Designing a minibinder against streptococcal acyl carrier protein

The target was acyl carrier protein from Streptococcus, a small carrier of growing fatty acid chains. The site was an acidic stretch of helices and loops with a few exposed hydrophobic side chains.

Target sequence: MTKEDILAKMQKMIVEQLGEDDIEVTMDTNFKDDLGADSITLTEFVINVEDEFDLEILDEEVEDVRTMGQMVDYLYEKTK

Starting binder, 84 residues: SSPEDQAIVAEAKKVIDTMNEAQSYAAMEILQAQIYEAEKFPGDPIALRKKRIAEMKINVAAKQFLAAVRENRRRRKRGLPPPQ

Backbone model:
């Protein structure tokens, strides 16, 4: 998968999770600052990503993730 | 974070680590509400400390919740019911 393909999946997933159809994400989109995500939202998103990509995300590998692009980069390395 | 704050979180971790999926999610909801309440008083050092402690605890609870979700996922793949 390309990073563009992964970002498109992330957009679709976050739109479904938040119930807001007009959200547009970029690699620089900040989960907390731009989307208003709290710890519960981020944790649920991680679960959804694990289900979509059929992988287990190590807590230490996403501990510092702030932006959509950081998650896309992580998933790119795990799925290439 | 002070040694006192870290000790408080370490003691809470003993309880959180025993929680199942529903219990750990409920703990996250309580802790998130505490964070939101503390955020109503920006610049108050008491509220700032309460927020810092709750943020440390919600990280512990989130890890426990994820572990419980992963275990239930593994049990489902084996045709086992989730733990109570």
């Amino acid at each position: 998968m390309t990073k563009e393909d992964i970002l498109a999946k992330m957009q679709k997933m976050i739109v479904e999770q938040l119930g807001e159809d007009d959200i547009e994400v970029t690699m620089d989109t900040n989960f907390k600052d731009d989307l208003g995500a709290d710890s519960i939202t981020l944790t649920e998103f991680v679960i959804n990503v694990e289900d979509e990509f059929d992988l287990e995300i190590l807590d230490e590998e996403v501990e510092d993730v702030r932006t959509m692009g950081q998650m896309v980069d992580y998933l790119y390395e795990k799925t290439k | 974070s002070s040694p006192e704050d870290q000790a408080i979180v370490a003691e809470a971790k003993k309880v959180i680590d025993t929680m199942n999926e529903a219990q750990s999610y409920a703990a996250m909801e309580i802790l998130q509400a505490q964070i939101y309440e503390a955020e109503k008083f920006p610049g108050d050092p008491i509220a700032l400390r309460k927020k810092r402690i709750a943020e440390m605890k919600i990280n512990v609870a989130a890890k426990q919740f994820l572990a419980a979700v992963r275990e239930n996922r593994r049990r489902r793949k084996r045709g086992l019911p989730p733990p109570q």

Binder helix 2 sat against target D38 to E44, while helix 3 covered target T43 and I47 and reached the acids beyond. All structures and binding outcomes here were computed, not measured. Each candidate was built on the template, meaning the best design so far, and compared with it.

1. With Q32->R, A62->E, L66->Q and R70->Q, the binder plausibly bound far worse, by prediction. No reliable pose emerged. Binder L66 had covered target T43 and I47, and R70 had formed salt bridges with target E50 and D59. Glutamines would supply neither the hydrophobic cover nor the charge, though the other swaps may have contributed.

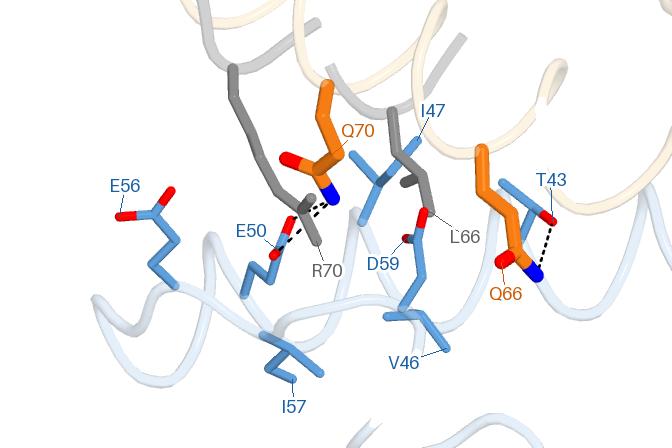
R70->Q and L66->Q near target T43, I47, E50 and D59, with old side chains gray, new ones orange and target residues blue. Only one of the repeated predictions is pictured each time, with dashes for its possible hydrogen bonds; only those that persist from model to model count as bonds in the text.

2. With Y36->K, F65->L, R70->E and R73->E, predicted association deteriorated sharply, leaving the pose uncertain. The binder's arginines had paired with target E50, D51 and D59, which would probably repel glutamates. Binder Y36 also gave up the hydroxyl available to target D38.

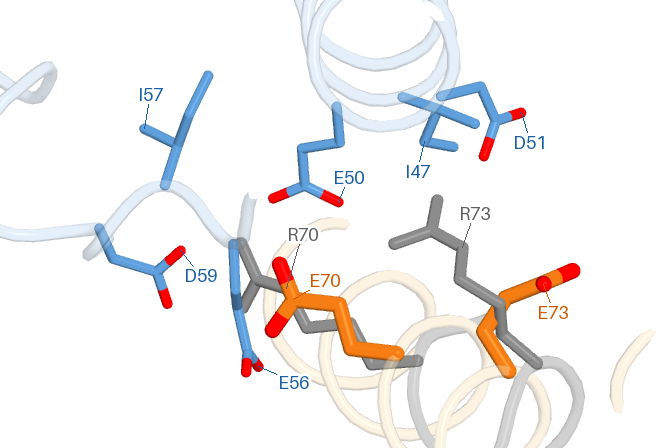
R70->E and R73->E, overlaid on the template's pose, near target E50, D51 and D59.

3. The computed binding call for Y25->A and Q32->N was a large loss, with no dependable complex. On helix 2, Y25 and Q32 had both lain against target I40, hydrogen bonding to target E44 and the S39 backbone respectively. The shorter replacements probably could not reach.

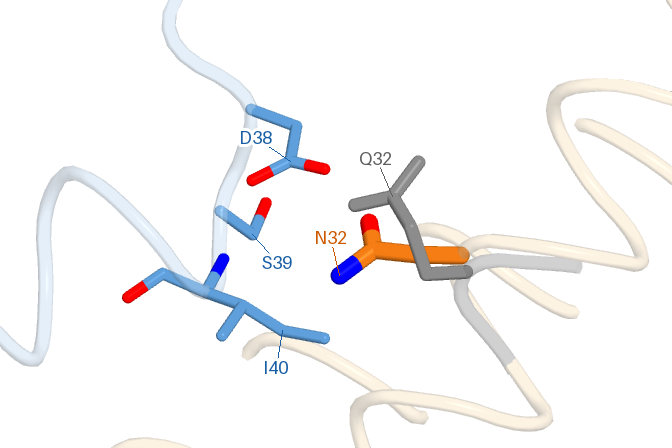
Q32->N, overlaid on the template's pose, near target D38, S39 and I40.

4. The Y25->L, F65->M variant lost much of its predicted affinity and could not be placed with confidence. Both swaps kept hydrophobic character but removed rings, from target I40 and from target T43 and I47. Leucine also cannot hydrogen bond to target E44, so greasiness alone seemed insufficient.

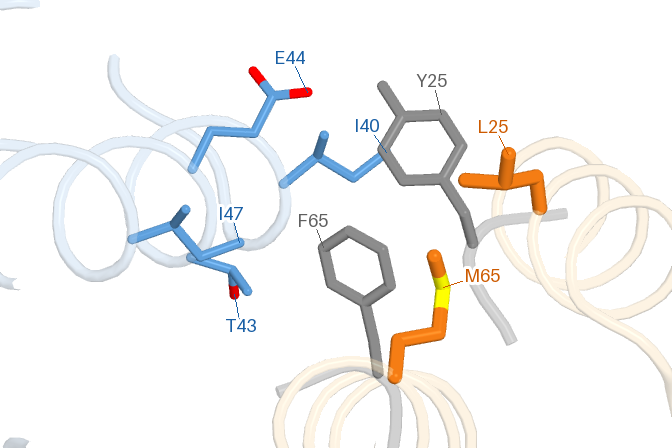
Y25->L and F65->M, overlaid on the template's pose, near target I40, T43, E44 and I47.

5. After E29->F, Q32->M, I58->Q and R74->Y, the modelled binder held on far more loosely than the template. Its placement was unresolved. Methionine lacks the amide that binder Q32 offered the target S39 backbone, and tyrosine cannot replace R74's salt bridge to target E56. Either might have mattered.

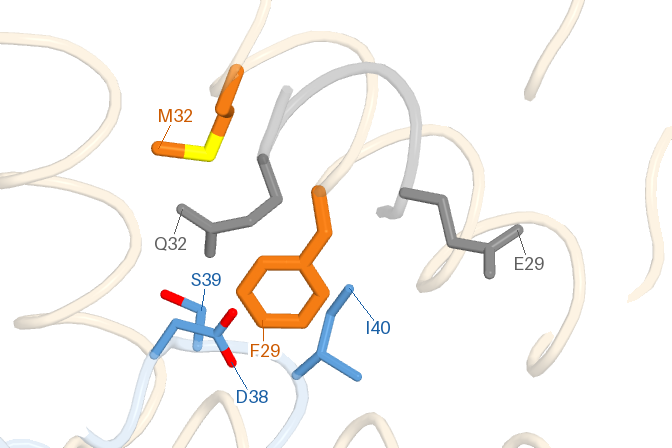
Q32->M and E29->F, overlaid on the template's pose, near target D38, S39 and I40.

6. The model suggested that Q32->N, I58->V, L66->Q and R70->Q left affinity far lower, without a trustworthy pose. The binder side chains next to target S39 shrank, and the glutamines again removed hydrophobic cover from target I47 and positive charge from beside target E50. The individual effects could not be separated.

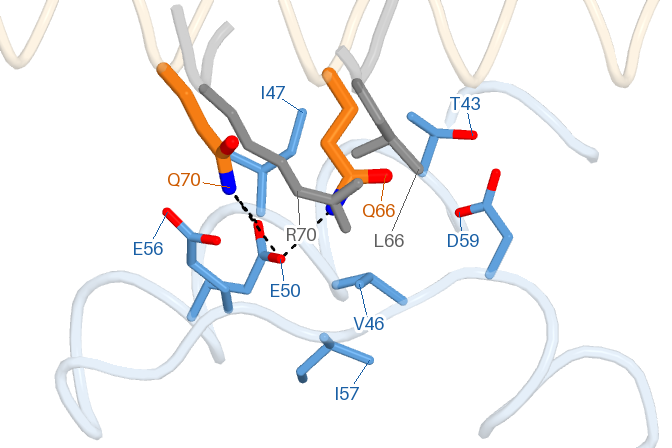
L66->Q and R70->Q near target T43, I47, E50 and D59.

7. With E29->K and R70->Y, the binder was expected to bind far worse. No firm pose was found. Adding lysine against an acidic target sounds helpful, but binder E29 had only grazed hydrophobic target I40. Meanwhile, a bulky neutral ring may have fitted poorly between target E50, E56 and D59.

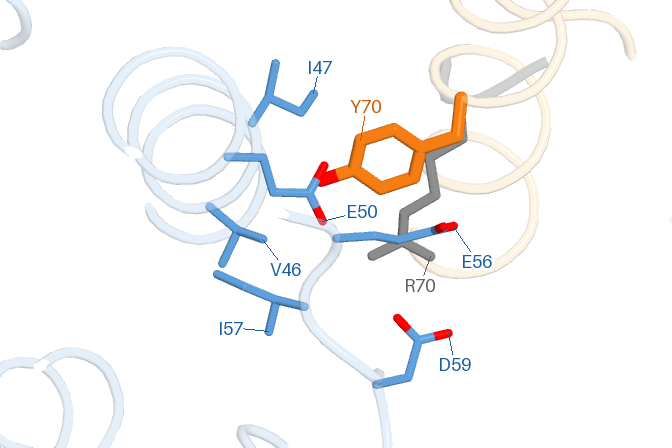
R70->Y, overlaid on the template's pose, near target E50, E56 and D59.

8. With K50->L and R70->H, predicted association improved, and this became the template. Binder position 50 had no lasting target contact before or after. H70 traded arginine's salt bridges and backbone bond for a hydrogen bond to target E50, still resting against target E56. Binder E29 settled against target I40 and L66 against target D59, while K77 lost its bridge to target D54. Histidine's compact ring may have allowed better seating, but K50->L could have helped indirectly.

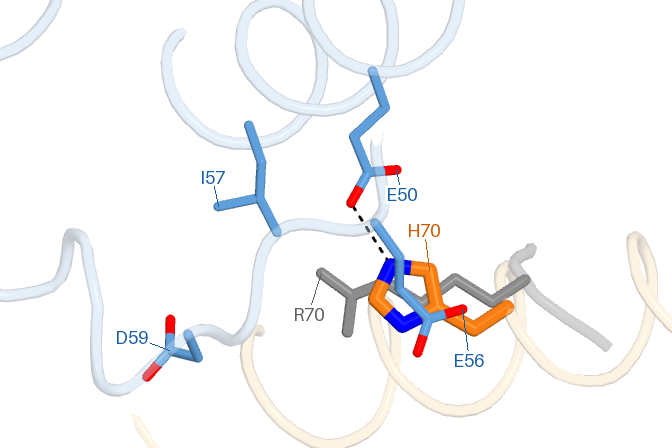
R70->H near target E50, E56, I57 and D59.

9. The computed call for E29->D, I58->V, K63->L and F65->L was a heavy loss, with the pose left in doubt. The swaps trimmed binder side chains touching target I40, S39, T43 and I47, and removed a positive charge beside target D59. Together they probably loosened the fit of both helices.

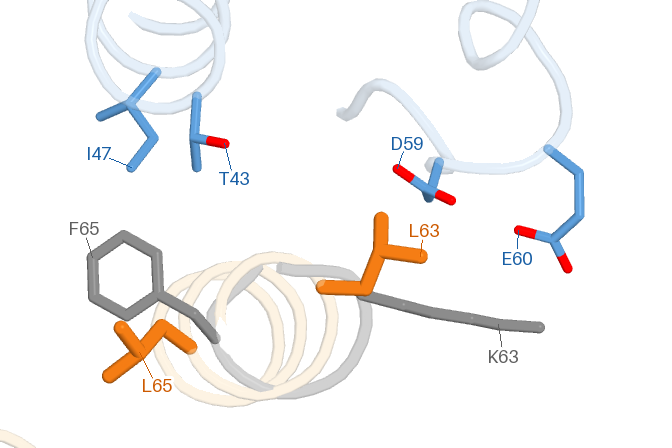
K63->L and F65->L, overlaid on the template's pose, near target T43, I47, D59 and E60.

10. The L66->I, H70->T variant lost a great deal of predicted affinity. Binder I66 contacted target T43 and I47, where leucine had contacted target D59. T70 stayed against target E56 but lost the hydrogen bond to target E50, perhaps being too short. The return of binder K77's bridge to target D54 did not compensate.

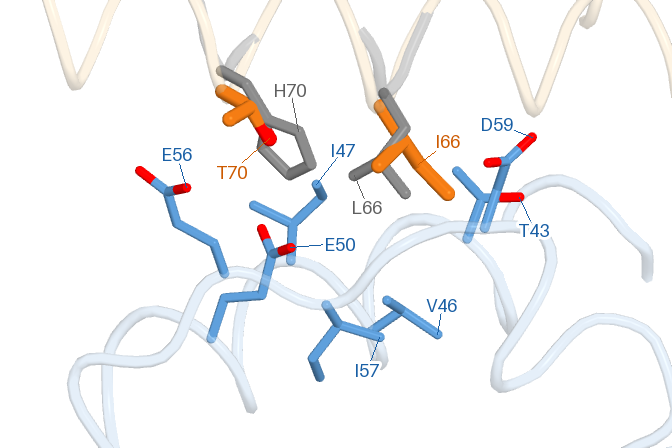
L66->I and H70->T near target T43, I47, E50, E56 and D59.

11. After Q32->T and K63->M, the modelled grip was far looser than the template's, and no convincing complex formed. Threonine was probably too short for binder Q32's bond to the target S39 backbone. Methionine kept much of lysine's length but offered target D59 no charge.

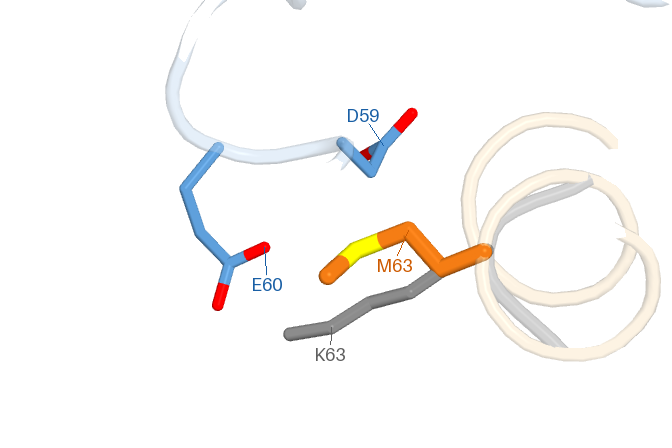
K63->M, overlaid on the template's pose, near target D59 and E60.

12. The model suggested that V69->M and R73->Y left affinity much lower, with no secure pose. Binder V69 had sat against target I47, where a longer chain might crowd. Tyrosine could not reproduce R73's salt bridges to target E50 and D51.

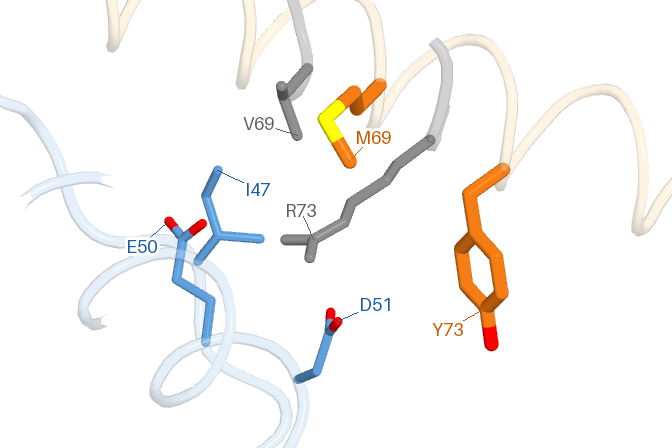
R73->Y and V69->M near target I47, E50 and D51.

13. With K57->E, A62->I, F65->Y and L66->M, the binder plausibly bound better, by prediction, and all four swaps entered the template. Binder M66 reached target I47, Y65 kept target T43 but left I47, and I62 brushed target S39, T43 and D59. Binder E57, like the lysine before it, stayed clear of the target. Binder K63 gained salt bridges to target D59 and E63, while I58 eased off target S39. Repacking may have brought K63 into range, though no swap was tested alone.

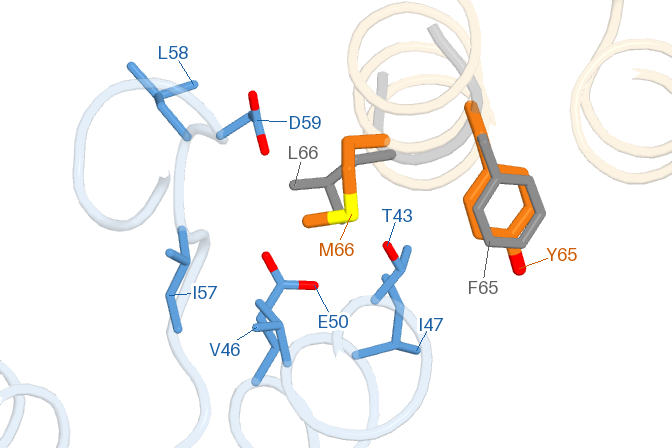
L66->M and F65->Y near target T43, V46, I47 and D59.

14. With V69->R and H70->R, predicted association deteriorated greatly. Binder R69 kept target I47 and bridged to target D51, while R70 bridged to target E50 and bonded to the target I57 backbone. Binder R73 and K77 picked up target D54, but R73 lost target E50 and K63 lost its bridges to target D59 and E63. The added arginines apparently displaced better pairings.

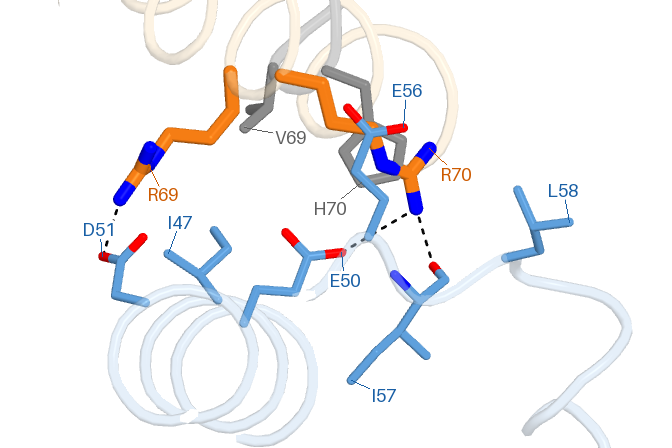
H70->R and V69->R near target I47, E50, D51, E56 and I57.

15. The computed call for R73->K and P83->S was a gain, and both swaps joined the template. Binder K73 kept arginine's salt bridges to target E50 and D51. Position 83, in a binder loop, made no stable target contact either way. The contacts did not explain the improvement.

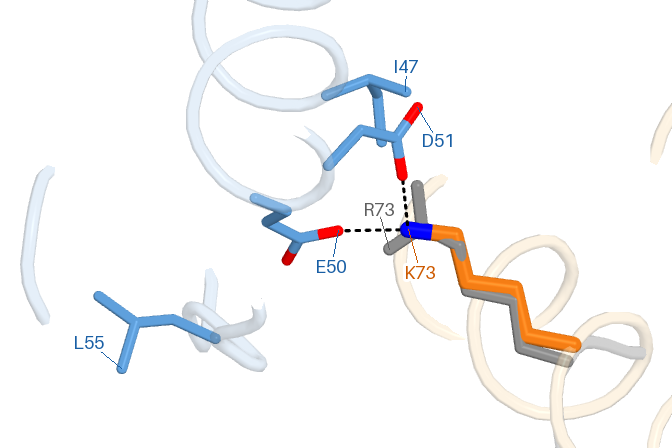
R73->K near target I47, E50 and D51.

16. The M66->Y, R74->Q variant lost predicted affinity. Binder Y66 spread onto target V46, I57 and L58 and hydrogen bonded to target E50 and the I57 backbone, while Y65 regained target I47. However, binder Q74 only skimmed target E56, losing the salt bridge, and binder M28, E29 and Q32 lost contacts with target T43, I40 and S39 respectively. The larger ring may have levered helix 2 away.

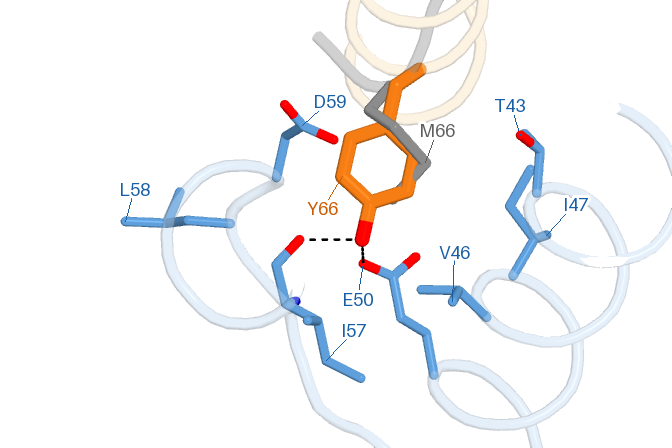
M66->Y near target V46, I47, E50, I57, L58 and D59.

17. After H70->K and K73->H, the binder was predicted to hold on far more loosely, with no well-defined pose. The same residue types had merely changed places. Histidine, short and mostly neutral, probably could not bridge target E50 and D51 from binder position 73, and lysine may have fitted poorly between target E50 and E56.

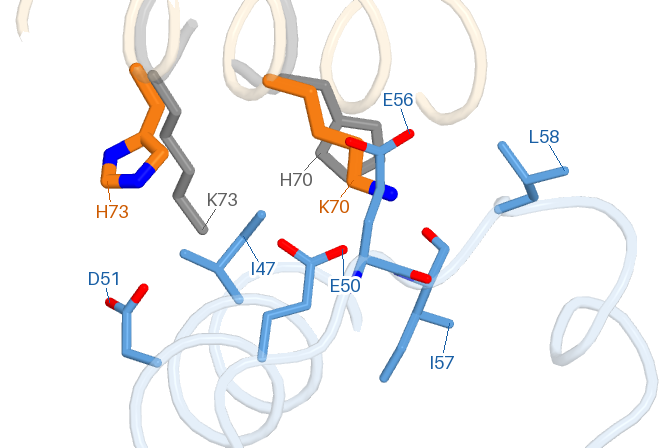
H70->K and K73->H, overlaid on the template's pose, near target E50, D51 and E56.

18. The model suggested that K51->W, I58->Y, I62->T and H70->K left affinity far lower, again without a credible pose. Binder K51 had made no steady contact, and I58 and I62 only light ones around target S39. Losing the fit of binder H70 against target E50 was a possible cause, as was crowding by the new rings.

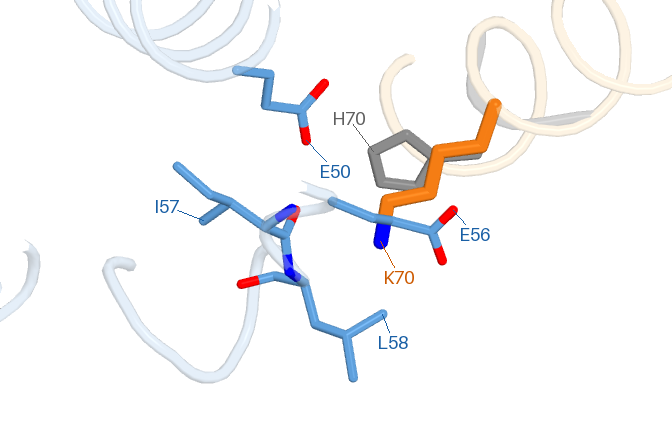
H70->K, overlaid on the template's pose, near target E50, E56 and I57.

The best design overall was candidate 15, carrying K50->L, K57->E, A62->I, F65->Y, L66->M, R70->H, R73->K and P83->S. It had a confidently modelled interface and was predicted to bind far better than the start.

Final binder: SSPEDQAIVAEAKKVIDTMNEAQSYAAMEILQAQIYEAEKFPGDPIALRLKRIAEMEINVAIKQYMAAVHENKRRRKRGLPPSQ

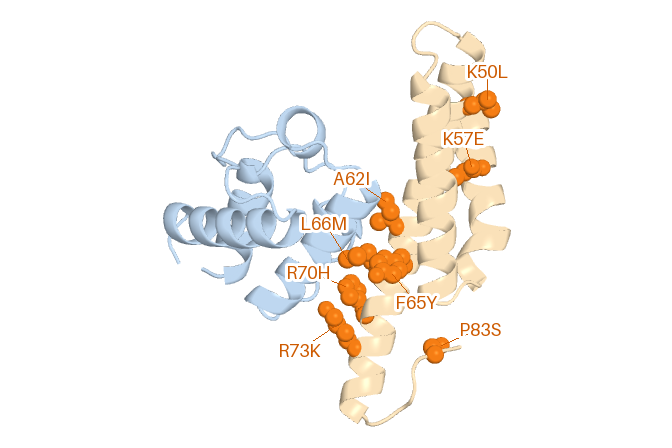
The final complex, with the target pale blue, the binder pale orange and side chains that differ from the start as orange spheres.

Swaps always came in groups, so these preferences are inferences. On binder helix 2, the predictions favored keeping Y25, M28, E29 and Q32 around target I40, with hydrogen bonds from Y25, Q32 and Y36 to target E44, the S39 backbone and D38. On helix 3, they favored an aromatic ring at 65 over target T43, with flexible methionine at 66 and small valine at 69 over target I47.

For the target's acids, the predictions favored histidine at binder position 70 against E50, and positive side chains at binder positions 63 (for D59 and E63), 73 (for E50 and D51) and 74 (for E56). They disfavored shortening the helix 2 hydrogen bonders, neutralizing or reversing those charges, and adding arginines or bulky rings that won local contacts at the expense of the rest of the interface.